The surface covered by this nanobody lay across the β-strands of a DUF4873 domain-containing protein from Actinomycetota, where polar and charged side chains mingled with nonpolar ones. Every structure and outcome described here came from prediction, and none was measured.

Target sequence: MTETMTETYTGPVRVLLTDGAVLTTGQAQLEPDPETGSWRGTLQVLRGTAVAGKALVVDIEIPGGGKGRAQLVPVGEQGDRSYSKVIGLGSRPF

Starting nanobody: QVQLVESGGGSVQAGGSLRLSCAASGNTSLIIRLGWFRQAPGKEREGVAALNAFFGSTYYADSVKGRFTVSLDNAKNTVYLQMNSLKPEDTALYYCAARHAGFGGRPFLDGGYDYWGQGTQVTVSA

Co-folded model of the target and the binder:
């Protein structure tokens, strides 16, 4: 059970509209999705940002420029953070 | 805060079955992972099974694969551990644990869990 996937990403991301405009930055935990062969994870952003609480299709960009398209699905808020599921829609950015 | 309460422990002969339950209460909407751990006397606590509460994936220690099944009842915020073909080496205090998205910023990737139950004893006699 303590065995981890070596192909995961935890860290800062940019959240972009599909036309390239930057909506916000956030913190993500991303992993391969064994059920679909795509990728998945969570995203946290500050409350009140354009992404917070919204179901959106976005590009997620990691440091080093890797990008991947994902559907965001809001799951809740705690403190000053808003949390979403990240459902990858193609190639992973990590 | 989240509280976790285990139940279902007991004594059983080798080859028997038990089902453990872990009821979660409090602010449970952001629980990302629920896990089962065990600690036998004189040994370190070890992970047994886990369930990703957002995506439904399950994970098992090699020593229990094929014998144990973890599942979640979302309506009751209760995770179960079905233990079949029990062996004396499964004797341990079994703990439920939860990782919470808003706690510590560590929802998926490490062995960290934010909340722990007090445990339920499983004893398997030869």
């Amino acid at each position: 059970m303590t065995e981890t996937m070596t192909e995961t990403y935890t860290g800062p991301v940019r959240v972009l509209l599909t036309d390239g405009a930057v909506l916000t930055t956030g913190q993500a935990q991303l992993e391969p999705d064994p059920e679909t062969g795509s990728w998945r994870g969570t995203l946290q952003v500050l409350r009140g940002t354009a992404v917070a609480g919204k179901a959106l299709v976005v590009d997620i960009e990691i440091p080093g420029g890797g990008k991947g398209r994902a559907q965001l699905v809001p799951v809740g808020e705690q403190g000053d953070r808003s949390y979403s599921k990240v459902i990858g829609l193609g190639s992973r950015p990590f | 805060q989240v509280q976790l309460v285990e139940s279902g422990g007991g004594s059983v002969q080798a080859g028997g079955s038990l089902r453990l339950s872990c009821a979660a209460s409090g602010n449970t909407s952001l629980i990302i992972r629920l896990g089962w751990f065990r600690q036998a006397p004189g040994k370190e606590r070890e992970g047994v099974a886990a369930l990703n509460a957002f995506f439904g994936s399950t994970y098992y220690a090699d020593s229990v694969k094929g014998r144990f099944t973890v599942s979640l009842d979302n309506a009751k915020n209760t995770v179960y551990l079905q233990m079949n073909s029990l062996k004396p080496e499964d004797t341990a205090l079994y703990y439920c644990a939860a990782r919470h998205a808003g706690f510590g910023g560590r929802p998926f990737l490490d062995g960290g869990y934010d909340y722990w139950g007090q445990g339920t004893q499983v004893t398997v006699s030869a």

Residues are numbered sequentially along each chain, without an antibody numbering scheme. A script chose the edits, all in the binder, and each variant was compared with the best so far, called the working design.

## Round 1

The edits were isoleucine in place of Leu30 in CDR1 and, in CDR3, leucine in place of His100 and proline in place of Ala101. Leu30 had rested on the target's Val75, Gly76, Gln78 and Tyr83, His100 had hydrogen-bonded to Gln78, and Ala101 had touched Tyr83.

The variant was superior by the score and became the working design. In a shifted pose, Ile30 kept the same partners, Leu100 only grazed the target, and Pro101 met both Thr42 and Tyr83. The binder's Asn27 and Tyr115 gained hydrogen bonds to the target's Glu77 backbone and Gln78, respectively. Proline may have stiffened the loop while adding nonpolar contact, though no edit was tested alone.

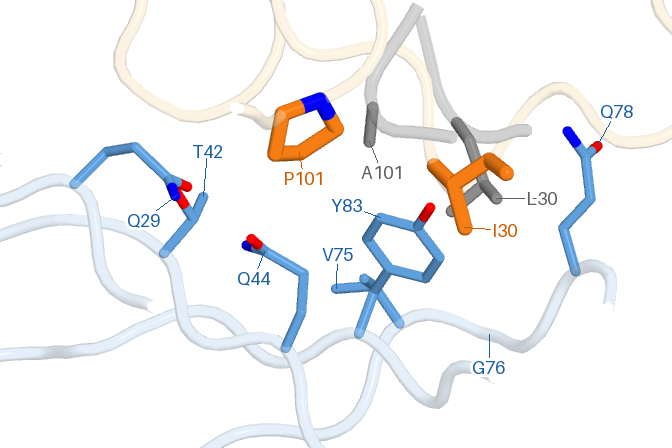
Isoleucine in place of Leu30 and proline in place of Ala101, with old side chains gray, new ones orange, and target residues including Thr42, Val75 and Tyr83 blue. Throughout, dashed lines are the polar contacts of just the one model drawn; only those that persist from model to model count as bonds in the text.

## Round 2

Serine went in place of Ile30, alanine in place of Gly102 and leucine in place of Phe103. Ile30 had covered the target's Val75 patch, while in CDR3 Gly102 had brushed the target's Gln29 and Gln44 and Phe103 had leaned on Gln27.

By the score this variant was far inferior, and it had no reliable pose. Small, polar serine would cover the patch poorly, but either CDR3 edit could also have contributed.

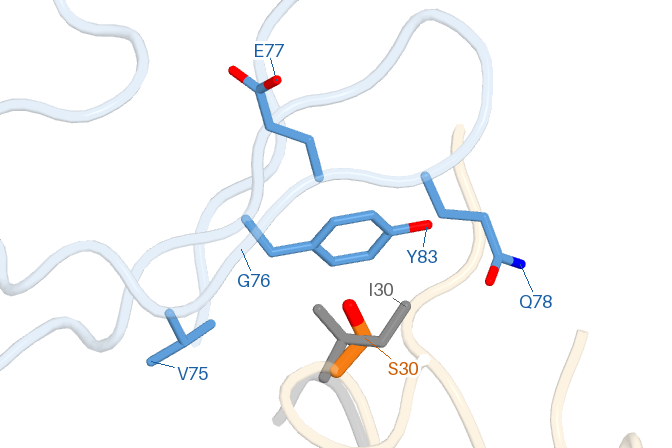
Serine in place of Ile30, laid onto the earlier pose beside the target's Val75, Gln78 and Tyr83.

## Round 3

The sole edit was arginine in place of Gly105, a CDR3 residue without steady target contact.

The two designs were about level by the score, and the working design stood. Arginine found no lasting partner either, which probably explained the indifference.

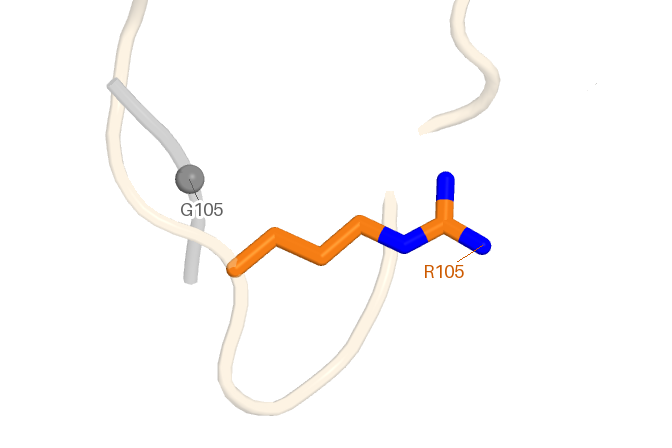
Arginine in place of Gly105, with the old binder laid onto the new pose and no target residue close enough to draw.

## Round 4

Arginine in place of Gly105 returned, with valine in place of Ile32 and glutamate in place of Gly112. Ile32, in CDR1, had skimmed the target's Thr42, and neither glycine had made steady contact.

This combination proved superior by the score and was carried forward. The pose moved, Arg105 settled against the target's Thr8, and the binder's Phe103 left Gln27. Val32 still skimmed Thr42, and Glu112 had no steady partner. Since arginine alone had made little difference, the gain apparently needed at least one companion edit.

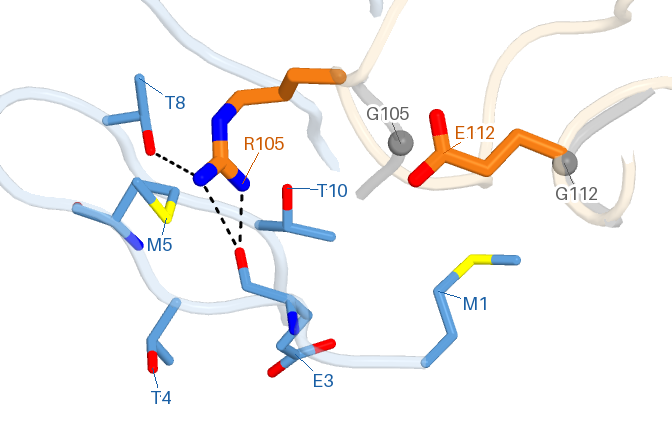
Arginine in place of Gly105 and glutamate in place of Gly112 near the target's Met5, Thr8 and Thr10, with the old binder laid onto the new pose.

## Round 5

Threonine was put in place of Ser57, isoleucine in place of Leu100 and glutamate in place of Asp110. Ser57, in CDR2, had hydrogen-bonded to the target's Arg40, Leu100 had grazed Gln78, and Asp110 had lacked steady contact.

Superior by the score, the variant became the working design. Thr57 retained a hydroxyl and the bond to Arg40, Ile100 lightly touched Gln78 and Tyr83, and Glu110 remained unengaged. Elsewhere, the binder's Phe55 reached the target's Ile87, and Arg105 bonded to the backbone of the target's Tyr9. These conservative edits may have helped by settling neighboring loop residues.

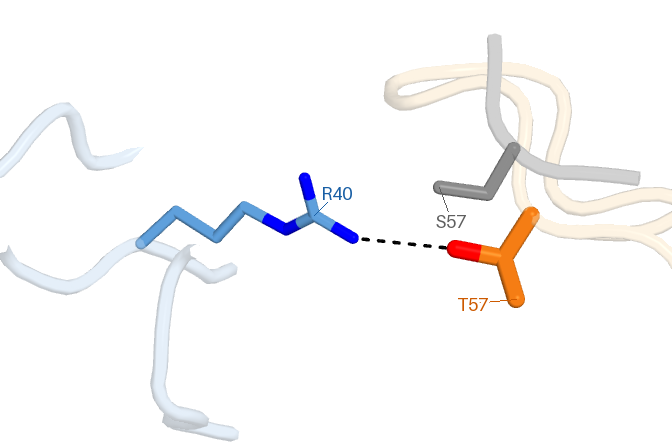
Threonine in place of Ser57, beside the target's Arg40.

## Round 6

This round tried asparagine in place of Phe55, isoleucine in place of Pro101 and phenylalanine in place of Arg105. Phe55 had lain on the target's Arg40, Gly41, Lys85 and Ile87, and Pro101 on Thr42 and Tyr83. Arg105 by now hydrogen-bonded to the target's Thr8 and Thr10 and the backbones of Tyr9 and Leu30, and formed a salt bridge with Glu31.

The result was far inferior by the score, with no dependable placement on the target. Phenylalanine could supply neither arginine's charge nor its hydrogen bonds, and asparagine lacked a broad nonpolar face. Either loss, or that of the proline ring, might have been responsible.

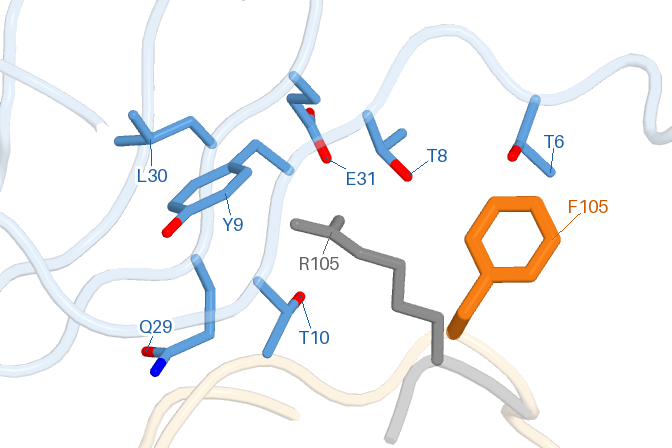
Phenylalanine in place of Arg105, laid onto the earlier pose near the target's Thr8, Thr10 and Glu31.

## Round 7

The script placed glycine in place of Asn27, methionine in place of Phe54 and arginine in place of Gly102. Asn27 had bonded to the target's Gln78 and Glu77 backbone, Phe54 had pressed on Thr42, Val75 and Lys85, and Gly102 had brushed Gln29.

No convincing pose emerged, and the variant was far inferior by the score. Plausible causes included the missing amide, a flexible chain replacing a flat ring, and crowding where glycine had been.

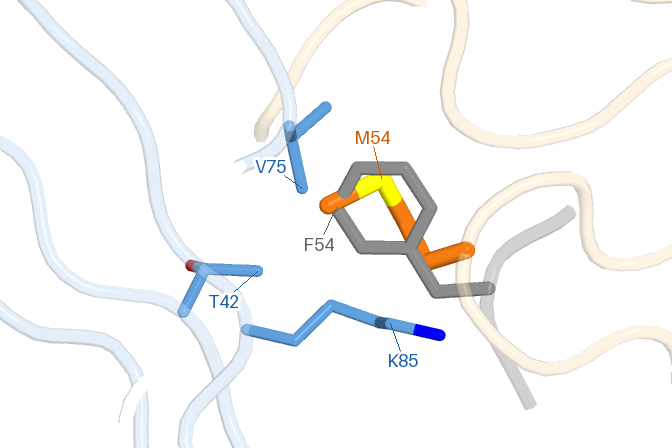
Methionine in place of Phe54, with the target's Thr42, Val75 and Lys85.

## Round 8

Serine was tested in place of Ala53, a CDR2 residue that made no steady contact.

The score was essentially unchanged, and the edit was not kept. The added hydroxyl found no target partner, suggesting that this position contributed little directly.

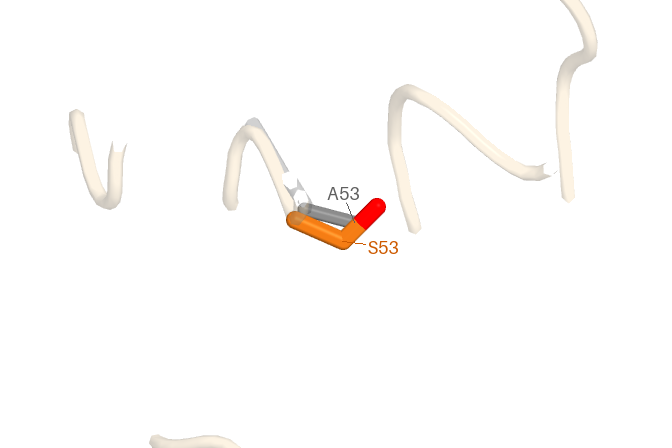
Serine in place of Ala53, with no target residue near enough to draw.

## Round 9

The variant carried leucine in place of Ile30, proline in place of Gly102 and glycine in place of Arg105. The old residues had respectively covered the target's Val75 patch, brushed Gln29 and held the polar network around Thr8 and Glu31.

It came out far inferior by the score and could not be placed with confidence. Leu30 and Gly105 had both been accommodated in the starting design, but the newer pose may have depended on arginine. Proline could also have distorted the loop.

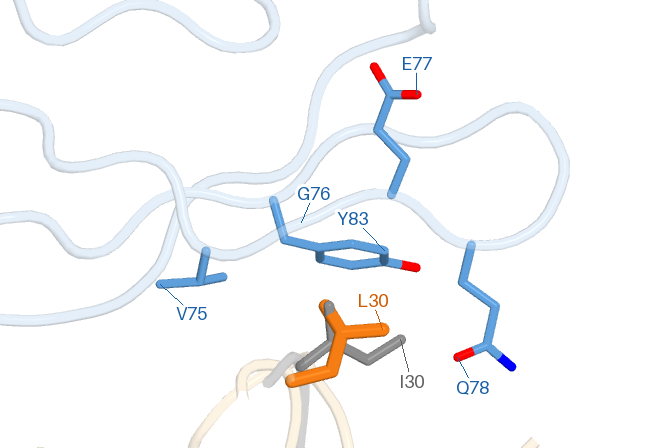
Leucine in place of Ile30, facing the target's Val75, Gln78 and Tyr83.

## Round 10

Here the edits were methionine in place of Ser29, asparagine in place of Val32 and tryptophan in place of Phe55. Ser29 had bonded to the backbone of the target's Val75, Val32 had skimmed Thr42, and Phe55 had spanned Arg40, Gly41, Lys85 and Ile87.

By the score it was roughly a tie, so the working design remained. Met29 lost the hydrogen bond and only grazed Val75, Asn32 still skimmed Thr42, and Trp55 kept all of phenylalanine's partners. Either aromatic ring seemed able to lie along the aliphatic stems of the target's arginine and lysine, although offsetting effects were possible.

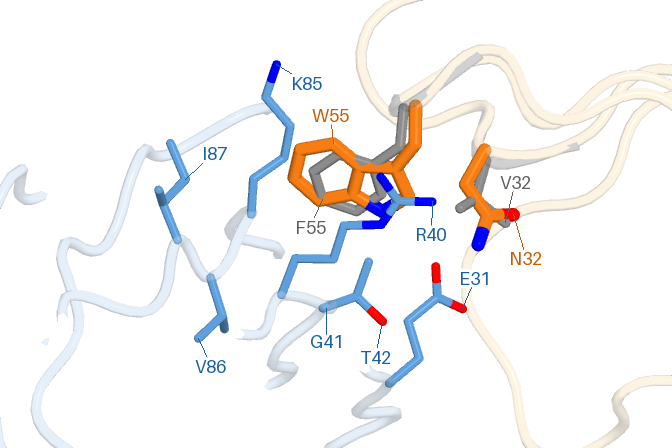
Tryptophan in place of Phe55 and asparagine in place of Val32, near the target's Arg40, Thr42, Lys85 and Ile87.

## Round 11

Tyrosine in place of Asn27 was combined with asparagine in place of Ser29 and alanine in place of Pro101. The two CDR1 residues had bonded to the target's Val75 and Glu77 backbones and to Gln78, while Pro101 had rested on Thr42 and Tyr83.

This design was inferior by a wide margin in the score, and its pose was uncertain. Since Ser29 had been replaced in round 10 without net cost, the changes at 27 and 101 were the likelier causes.

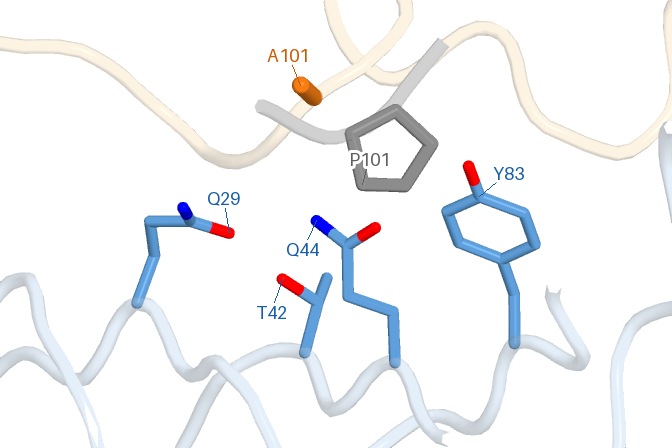
Alanine in place of Pro101, near the target's Thr42 and Tyr83.

## Round 12

CDR3 received valine in place of Pro101, asparagine in place of Phe103 and histidine in place of Tyr115. Pro101 had contacted the target's Thr42 and Tyr83, Phe103 now lay on Thr10, and Tyr115 had bonded to Gln78.

The score marked the variant as far inferior. Val101 and Asn103 kept their predecessors' partners, and Asn103 even added a hydrogen bond to the target's Gln29, but His115 made no steady contact. The binder's Asn27 also lost its bond to Gln78, Ile30 left Tyr83, and Arg105 released the Tyr9 backbone. The new bond apparently could not offset this wider loosening.

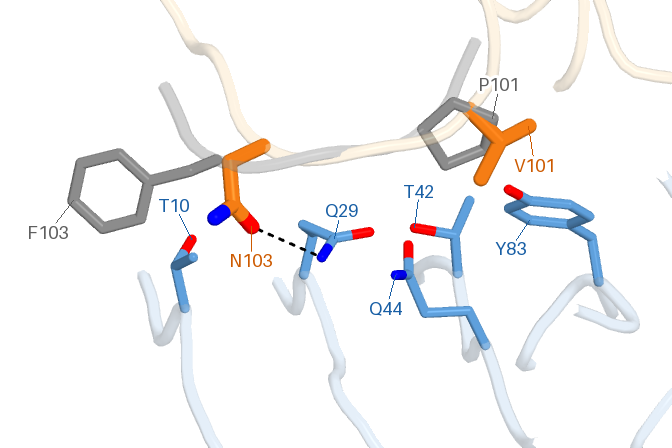
Valine in place of Pro101 and asparagine in place of Phe103, with the target's Thr10, Gln29, Thr42 and Tyr83.

## Round 13

Lysine was introduced in place of Arg99, a CDR3 residue with no steady hold on the target.

The edit was superior by the score and entered the working design. Lys99 kept the positive charge and likewise made no steady contact, so the contacts did not explain the gain.

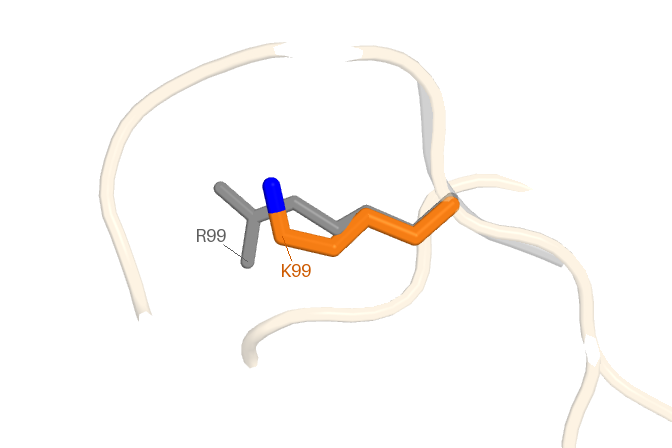
Lysine in place of Arg99, with no target residue within drawing distance.

## Round 14

Leucine went in place of Ile30, and glycine in place of both Pro101 and Arg105. These residues had engaged the target's Val75 patch, its Thr42 and Tyr83, and the region around Thr8 and Glu31, respectively.

The outcome was far inferior by the score. Leu30 kept the same partners, but Gly101 only brushed the surface and Gly105 had no steady contact. The binder's Phe103 moved from the target's Thr10 to Glu31, and Asn27 lost its bond to the Glu77 backbone. The glycines probably cost both contact and loop rigidity.

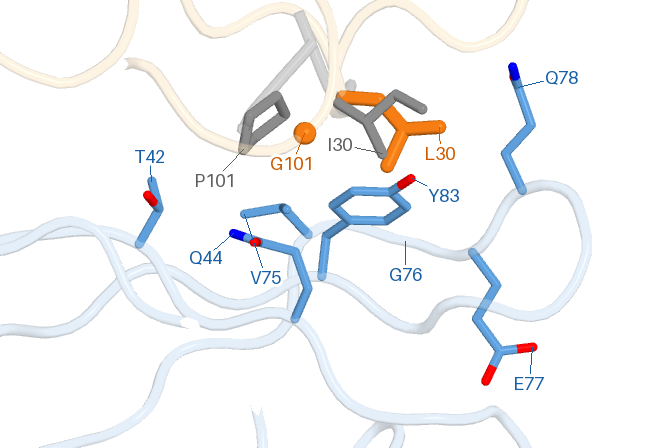
Leucine in place of Ile30 and glycine in place of Pro101, by the target's Thr42, Val75 and Tyr83.

## Round 15

Leucine in place of Ile30 and glycine in place of Arg105 were now joined by alanine in place of Ile100. Ile30 and Arg105 had held the same sites as before, and Ile100 had lightly touched the target's Gln78 and Tyr83.

Far inferior by the score, this variant yielded no trustworthy pose. The decline with Pro101 and Gly102 intact pointed toward the loss of arginine, though glycine at 105 was never separated from leucine at 30.

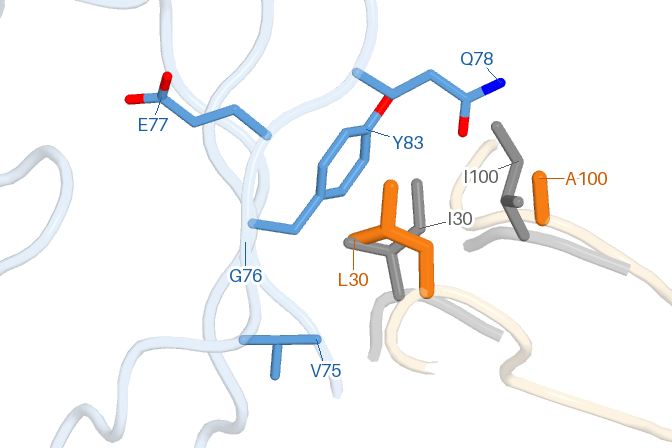
Leucine in place of Ile30 and alanine in place of Ile100, near the target's Val75, Gln78 and Tyr83.

## Round 16

The edits were arginine in place of Phe54, valine in place of Thr57 and glycine in place of Pro101. Phe54 had lain on the target's Thr42, Val75 and Lys85, Thr57 had bonded to Arg40, and Pro101 had met Thr42 and Tyr83.

The variant lacked a credible pose and was far inferior by the score. Arginine may have been repelled by the target's Lys85, valine had no hydroxyl to offer Arg40, and glycine may have loosened CDR3.

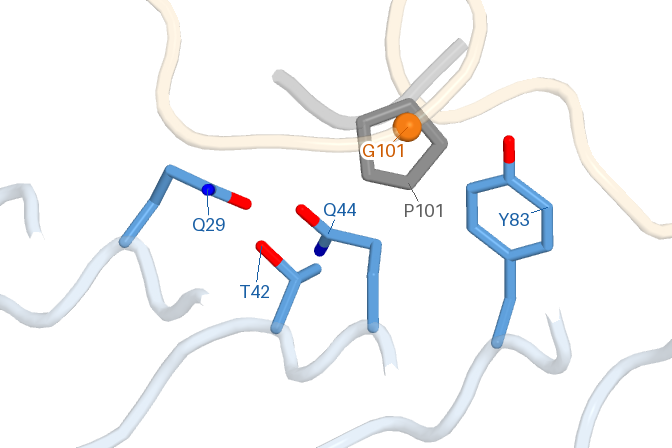
Glycine in place of Pro101, laid onto the earlier pose near the target's Thr42 and Tyr83.

## The resulting design

The best design overall came from round 13 and included the edits of rounds 1, 4 and 5. It was far superior to the start by the score, with a confidently predicted interface.

Final nanobody: QVQLVESGGGSVQAGGSLRLSCAASGNTSIIVRLGWFRQAPGKEREGVAALNAFFGTTYYADSVKGRFTVSLDNAKNTVYLQMNSLKPEDTALYYCAAKIPGFGRRPFLEGEYDYWGQGTQVTVSA

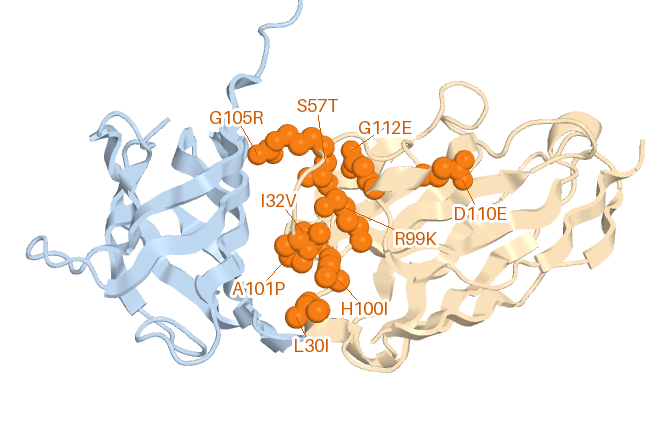
The whole final complex, with the target pale blue, the binder pale orange, and side chains differing from the start as orange spheres.

The predictions favored a nonpolar side chain, here isoleucine, at binder position 30 over the target's Val75 and Tyr83, and proline at 101 against Thr42 and Tyr83. They favored aromatic rings at 54 and 55 around the target's Lys85, with either phenylalanine or tryptophan at 55, and phenylalanine at 103 on Thr10.

Polar contacts completed the modelled interface: Asn27 and Tyr115 to the target's Gln78, a hydroxyl at 57 to Arg40, and arginine at 105 to the Thr8–Thr10 stretch and Glu31. Lysine was preferred at 99, while 29, 32 and 53 appeared tolerant. The predictions argued against giving up Pro101 or the engaged Arg105, enlarging Gly102, or putting polar side chains at 30, 54 or 55, although each of these warnings rested on edits made in combination.